# Editing a nanobody against ribonuclease VapC

The target, ribonuclease VapC from Pseudonocardiaceae: MIVVDAGVLIAHFDRTEVHHERATRLLLATGDEPLRMGALTMAEVLVGPCKTGTEDTVRRAMDQLGLQVVGLSSSQVAALAGLRATTGLPMPDCCSLLTAETYGAKLATFDDRLMRIAAVRAVHVLS

The starting nanobody, numbered sequentially: QVQLVESGGGLVQPGGSLRLSCAASGFLTKNSSMGWYRQAPGKQRELVARFQIGEPNKYADSVKGRFTISGDNAKNTVYLQMNSLKPEDTAVYYCNARIKMEGPLSVIAKYWGQGTQVTVSS

In silico complex, binder last:
Amino acid sequence: MIVVDAGVLIAHFDRTEVHHERATRLLLATGDEPLRMGALTMAEVLVGPCKTGTEDTVRRAMDQLGLQVVGLSSSQVAALAGLRATTGLPMPDCCSLLTAETYGAKLATFDDRLMRIAAVRAVHVLS
Amino acid sequence: QVQLVESGGGLVQPGGSLRLSCAASGFLTKNSSMGWYRQAPGKQRELVARFQIGEPNKYADSVKGRFTISGDNAKNTVYLQMNSLKPEDTAVYYCNARIKMEGPLSVIAKYWGQGTQVTVSS
Repeated sequence: MIVVDAGVLIAHFDRTEVHHERATRLLLATGDEPLRMGALTMAEVLVGPCKTGTEDTVRRAMDQLGLQVVGLSSSQVAALAGLRATTGLPMPDCCSLLTAETYGAKLATFDDRLMRIAAVRAVHVLS
Repeated sequence: QVQLVESGGGLVQPGGSLRLSCAASGFLTKNSSMGWYRQAPGKQRELVARFQIGEPNKYADSVKGRFTISGDNAKNTVYLQMNSLKPEDTAVYYCNARIKMEGPLSVIAKYWGQGTQVTVSS
């Protein structure tokens, strides 16, 4: 199982992104591994498409990728708040990291800070 | 529509060799990744090996040093050379591909072959 952060998907879906080709190569390499992301993370990815009227097209491309949304339960609110408080990561990155910990999943990201914090917490990073 | 066709399966004695082939109806490019998965009766499907141009080959720990994956772009074919075969390698072997489709949106589709039986009899 691989949790995919917003930066990877944004880069993959935008040819002008500096990491566009890197993101596409990473996603190709996932093979049959289940791809997951948090709901807040998917909302972050969809902000641009909503502004340009392309949300439905991008959502269909995510379905073809095999990407599924996973939620955090209400019992995880304290863990999420603690993660935000101790790391200073943006809330979407905290959701991605906590999701990866919850499912014992790998985390796909290009953000150096998120990579360092994930490694300290024994989360396997794909980059 | 991409189709994947596996061949080269069969019955072999322990210590023997087989070469699996997976032919794709499209071109192998830097915009594709192909691999072999296997499923034994009562077990979950597992990765065996994966090939992607410009990336290191990937192998399951149980097959490292015995199996080799390679690609032939001219033939749109990926091969799995299986040496030193063991009874534990008995399974249906499936070809898998992820392919970036042409178009303005970076769609990546997933394809499976029908499978080829490999039986290693003791």

All structures and binding outcomes described here were predicted by computation rather than measured.

## 1. T29N+K30R+S33I+A109K

In the binder's CDR1, S33 lay against target L28 and hydrogen-bonded to its backbone; the other edited residues made little or no contact. Compared with the starting design, this variant showed a large loss of predicted affinity and was dropped. No reliable pose emerged, and the responsible edit could not be singled out.

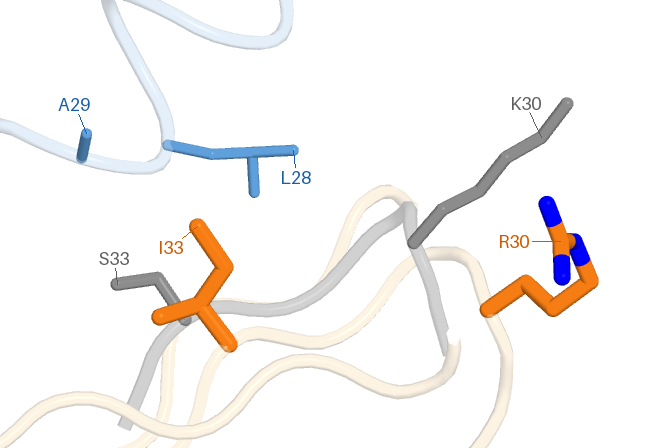
Binder edits S33I+K30R near target L28 and A29, with old side chains gray, new ones orange and target residues blue. In every panel, a dashed line is a polar contact in that particular model; some don't hold up in repeat predictions, and the text doesn't count them.

## 2. L105W

Binder L105, in CDR3, rested against target F13, T57, V58 and A61. The modelled interface after L105W was plausibly as stable as before, and leucine stayed. Tryptophan met target T54, T57 and V58, apparently exchanging one patch of packing for another.

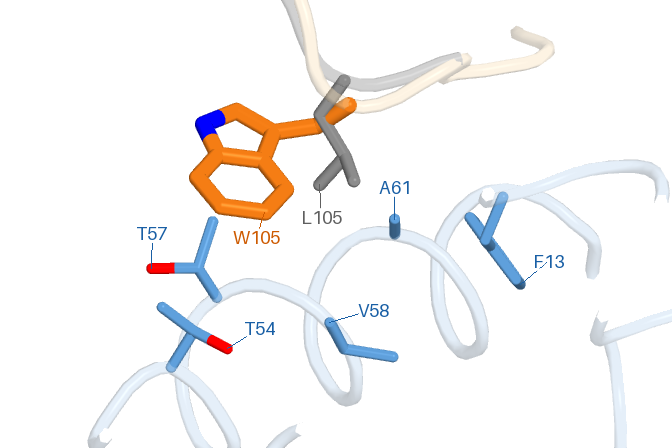
L105W beside target F13, T54, T57, V58 and A61.

## 3. G103A

The backbone of binder G103, in CDR3, hydrogen-bonded to target R15. Predicted binding with G103A held, and the edit was not adopted. That bond disappeared, but new contacts, including a salt bridge from binder K30 to target E21, may have compensated.

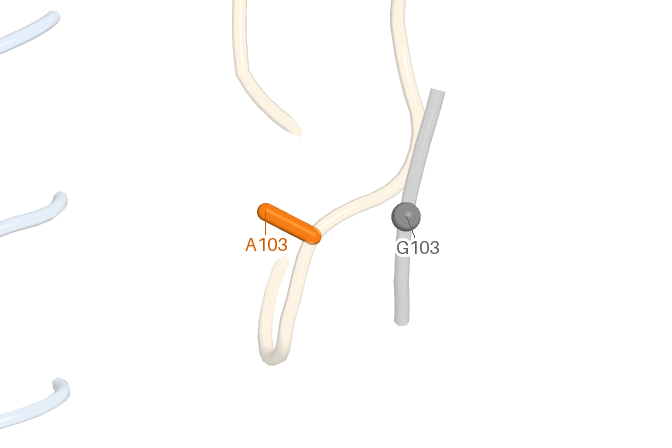
G103A, with no target residue near enough to draw.

## 4. S33M

Methionine replaced the small binder serine bonded to the backbone of target L28. In silico, S33M lowered affinity sharply and was discarded. Methionine only grazed target L28 and G31, while binder Q52 lost its hold on target A29, suggesting that the longer chain fitted poorly.

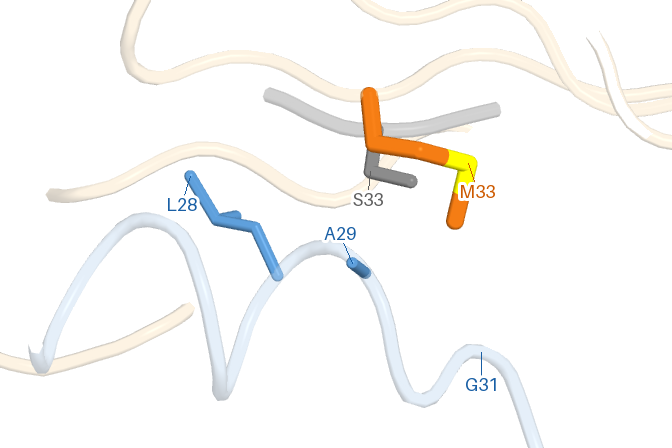
S33M near target L28, A29 and G31.

## 5. S33I

The same binder serine, lying against target L28, became a branched isoleucine. Here S33I greatly lowered predicted binding, so serine stayed. No dependable pose remained, perhaps because of crowding and the missing hydroxyl. This edit alone could have accounted for the first variant's result.

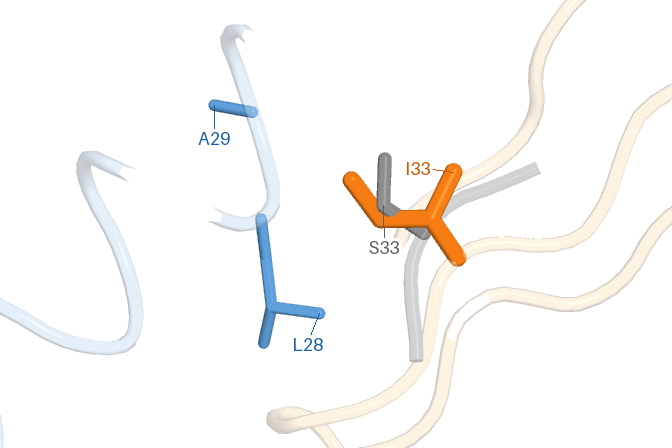
S33I near target L28 and A29.

## 6. S32V+R98W+P104E+L105Q

Binder R98, in CDR3, touched target L28 and bonded to the backbones of G31 and L65. Binder L105 occupied the patch around target V58, while binder S32 and P104 were peripheral. Against the running best, this variant showed a large loss of predicted affinity and was rejected. Tryptophan touched target G31 and D32 without arginine's hydrogen bonds, and glutamine retained only target T57. Either loss could have contributed.

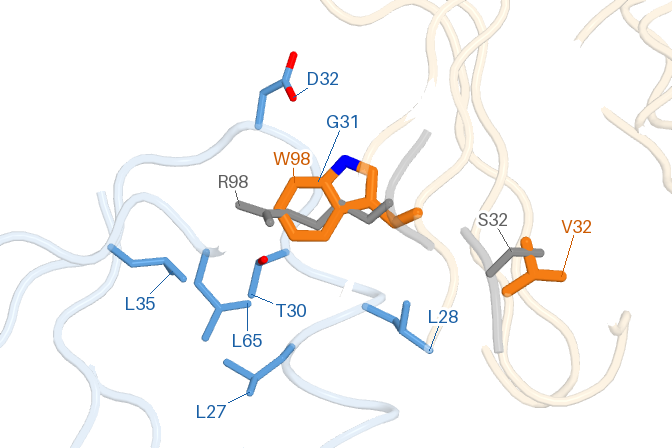
R98W+S32V with target L27, L28, T30, G31, D32, L35 and L65.

## 7. S32L+S33V+I99E+K100L

Binder S33 bonded to target L28, which binder S32 and I99 only brushed; binder K100 touched target T24, near the like-charged R15. The modelled interface was plausibly far less stable after these edits, and none was kept. Binder V33 and L100 both contacted target L28, but the serine's hydrogen bond was gone. Removing the apparent charge repulsion seemingly could not offset the other changes.

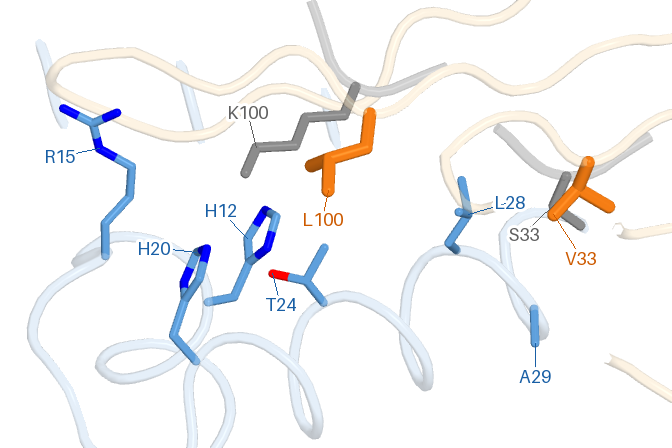
K100L+S33V with target H12, R15, H20, T24, L28 and A29.

## 8. G103K

Lysine replaced the binder glycine whose backbone bonded to target R15. Predicted binding with G103K worsened greatly, and glycine stayed. Lysine found no lasting contact. Since alanine had lost the same bond harmlessly, the cost may have come from lysine's length or its positive charge near target R15.

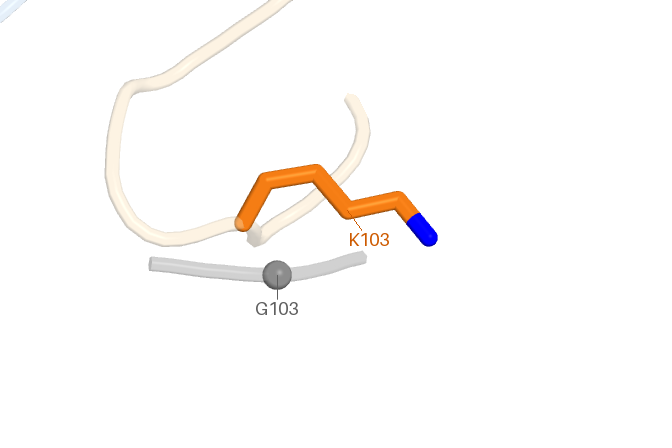
G103K, with no target residue within drawing range.

## 9. G54R+L105M+S106G+I108Y

Binder G54 had no steady partner, but in CDR3, L105 met the target's V58 patch, S106 bonded to target H12, and I108 nestled among target H12, L27, L28 and L65. In silico, these edits lowered affinity steeply and were abandoned. No trustworthy pose remained, possibly because so much of the loop's packing changed at once.

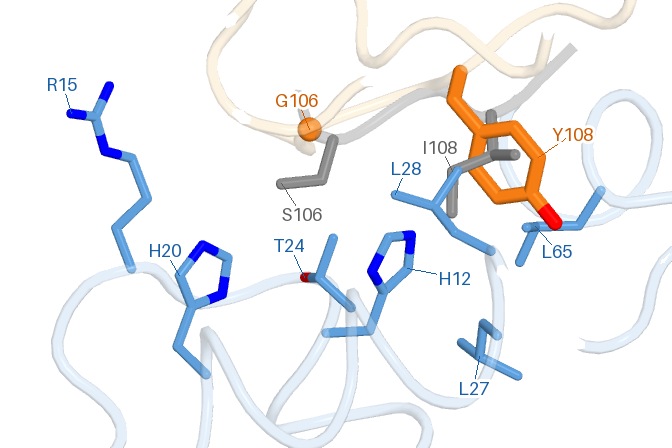
I108Y+S106G with target H12, R15, H20, T24, L27, L28 and L65.

## 10. P104L

Binder P104, in CDR3, only skimmed target R15. Here P104L kept predicted binding steady, leaving the starting design as the running best. Leucine made no persistent contact, suggesting that this side chain contributed little.

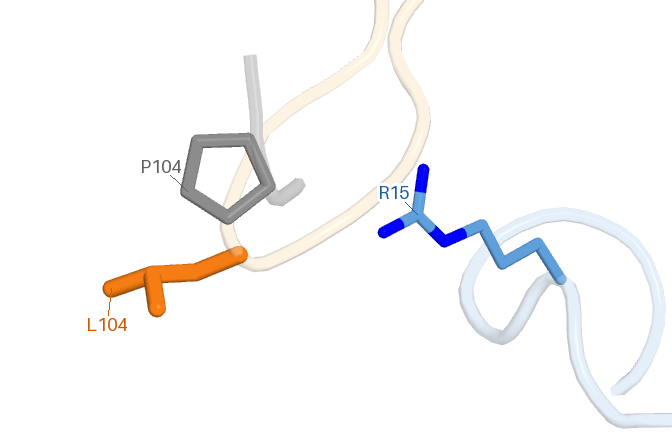
P104L near target R15.

## 11. K30R+Q52I+E55I+A109Y

In the binder's CDR2, Q52 bonded to the backbones of target R25 and A29, and E55 formed a salt bridge with target R25. Binder K30 and A109 grazed target L28 and Q64, respectively. Compared with the running best, this variant showed a gain in predicted affinity, and all its edits were carried forward.

Binder I52 lay against target L28 and A29, I55 against target R25, and Y109 against target Q64. Binder R30 formed a salt bridge with target E21, and the backbones of binder R30 and I53 bonded to target R25. Nonpolar packing along this helix, including arginine's hydrocarbon stem, may have helped, although no edit was tested alone.

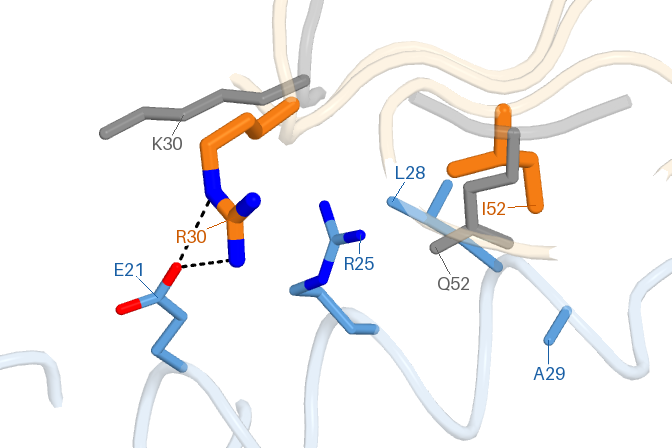
Q52I+K30R with target E21, R25, L28 and A29.

## 12. R30F+R50N+K58R+L105D

In the new running best, binder R30 engaged target E21 and R25, R50 bonded to target A29, K58 paired with target D32, and L105 touched target T57 and V58. The modelled interface was plausibly far less stable after these edits, which were dropped. Binder F30 kept packing but lost the salt bridge, R58 paired with target E33, N50 scarcely reached the target, and D105 disengaged. Aspartate probably suited that largely nonpolar patch poorly, though its share of the loss was unresolved.

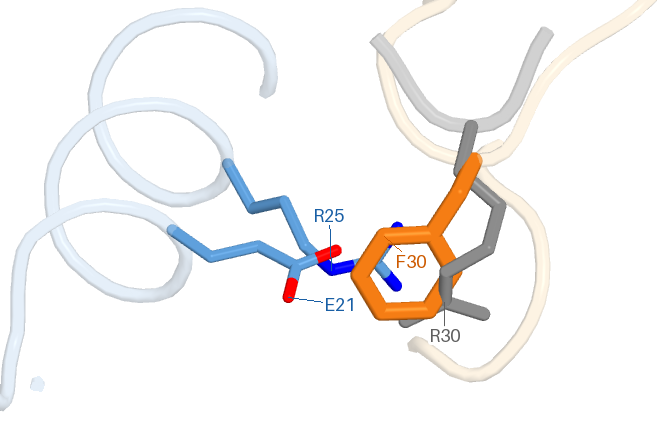
R30F beside target E21 and R25.

## 13. R50V

Binder R50, in CDR2, lay against target A29 and bonded to its backbone. Predicted binding with R50V worsened, so arginine stayed. Valine, presumably too short, made no stable contact, and binder K58 also lost its salt bridge to target D32.

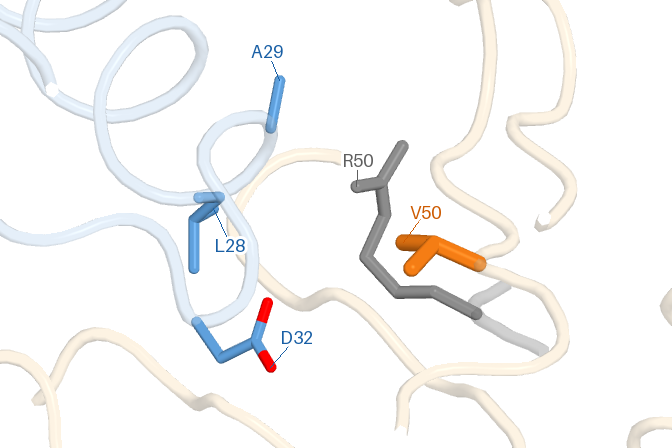
R50V near target L28, A29 and D32.

## 14. R50K+R98N+G103S+Y109R

Binder R50 and R98 bonded to the backbones of target A29 and G31, respectively; binder Y109 rested on target Q64, and binder G103 now had no steady partner. In silico, these edits lowered affinity and were not retained. Binder K50 found new bonds to target L28 and D32, but binder N98 and R109 made only glancing contact and S103 none that lasted. The losses at positions 98 and 109 may have outweighed the gains.

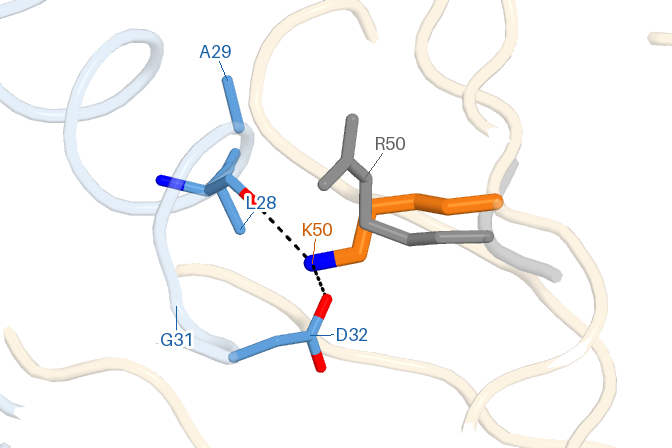
R50K near target L28, A29, G31 and D32.

## 15. L105V

In the running best, binder L105 touched target T57 and V58. Here L105V raised predicted binding, and the variant became the running best. Valine kept both contacts and added target F13, suggesting that a compact, branched side chain seated the loop more snugly.

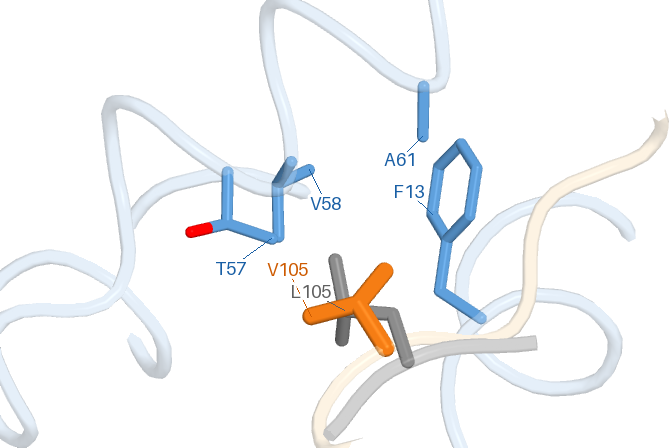
L105V beside target F13, T57, V58 and A61.

## 16. S33F+G54D+K58Y+I108W

Binder S33 touched target L28, G54 brushed target R25, K58 formed salt bridges with target D32 and E33, and I108 sat against target H12, L28 and L65. Relative to the running best, this variant showed a large loss of predicted affinity and was discarded. Binder W108 added target T24 and L27, while binder F33 and D54 kept their partners and Y58 disengaged. Lost charge pairing or crowding by the aromatic rings may have outweighed the broader contact.

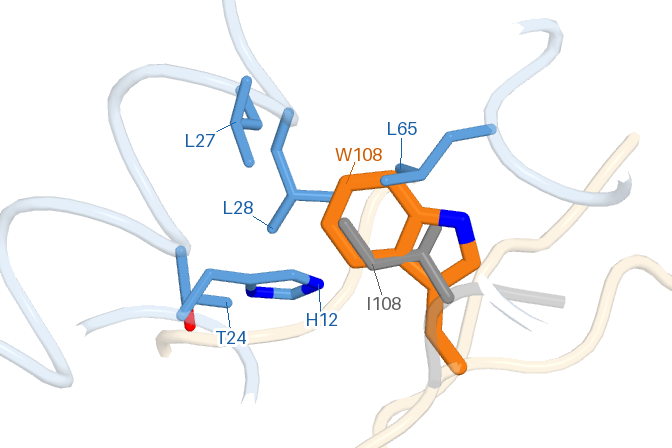
I108W among target H12, T24, L27, L28 and L65.

## 17. S106D

Binder S106 lay against target H12 and F13, sharing a backbone hydrogen bond with the latter. The modelled interface after S106D was plausibly as stable as before, and serine stayed. Aspartate instead formed a salt bridge with target R15 and a hydrogen bond with target H20, apparently an even trade.

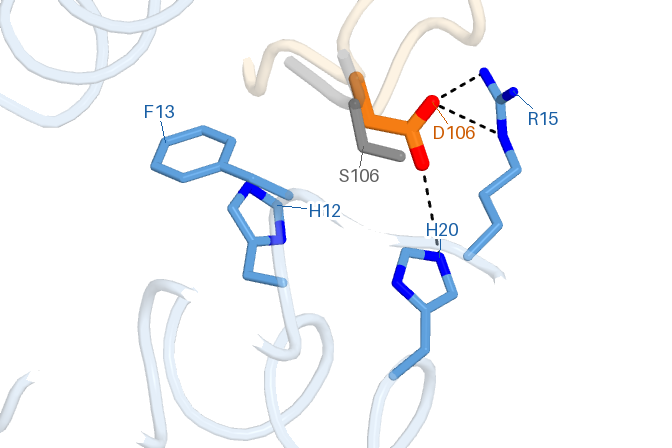
S106D with target H12, F13, R15 and H20.

## What the predictions favored

The best design overall was variant 15, carrying K30R+Q52I+E55I+L105V+A109Y. Its predicted binding was far better than the starting design's, and its interface was modelled with confidence.

Final sequence: QVQLVESGGGLVQPGGSLRLSCAASGFLTRNSSMGWYRQAPGKQRELVARFIIGIPNKYADSVKGRFTISGDNAKNTVYLQMNSLKPEDTAVYYCNARIKMEGPVSVIYKYWGQGTQVTVSS

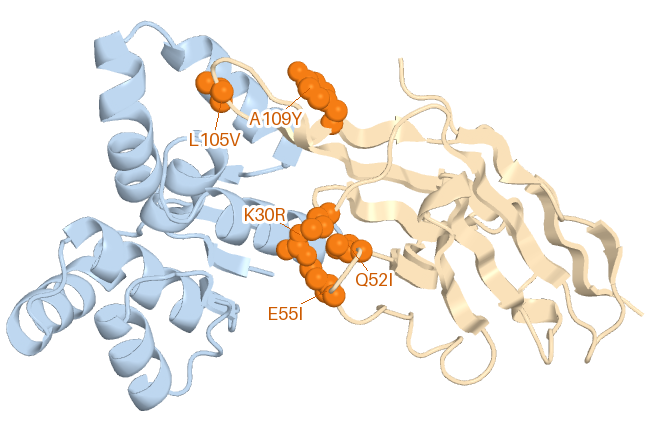
The final complex, with the target pale blue, the binder pale orange and side chains differing from the start as orange spheres.

Along the target helix bearing R25, L28 and A29, the predictions favored isoleucines at binder positions 52 and 55 and arginine at 30, as a group with binder Y109 against target Q64. Near target A29 to E33, they favored long, basic side chains at binder positions 50, 58 and 98, able to reach backbone groups or acidic residues. In CDR3, the preferred design placed compact, nonpolar V105 against target F13, T57 and V58, and kept I108 against target H12, L28 and L65.

The predictions argued against enlarging binder S33, placing lysine at 103 or shortening R50 to valine. Polar residues at binder position 105, aromatics at 108 and replacements of K58 or R98 also appeared best avoided, although that evidence came only from combined edits.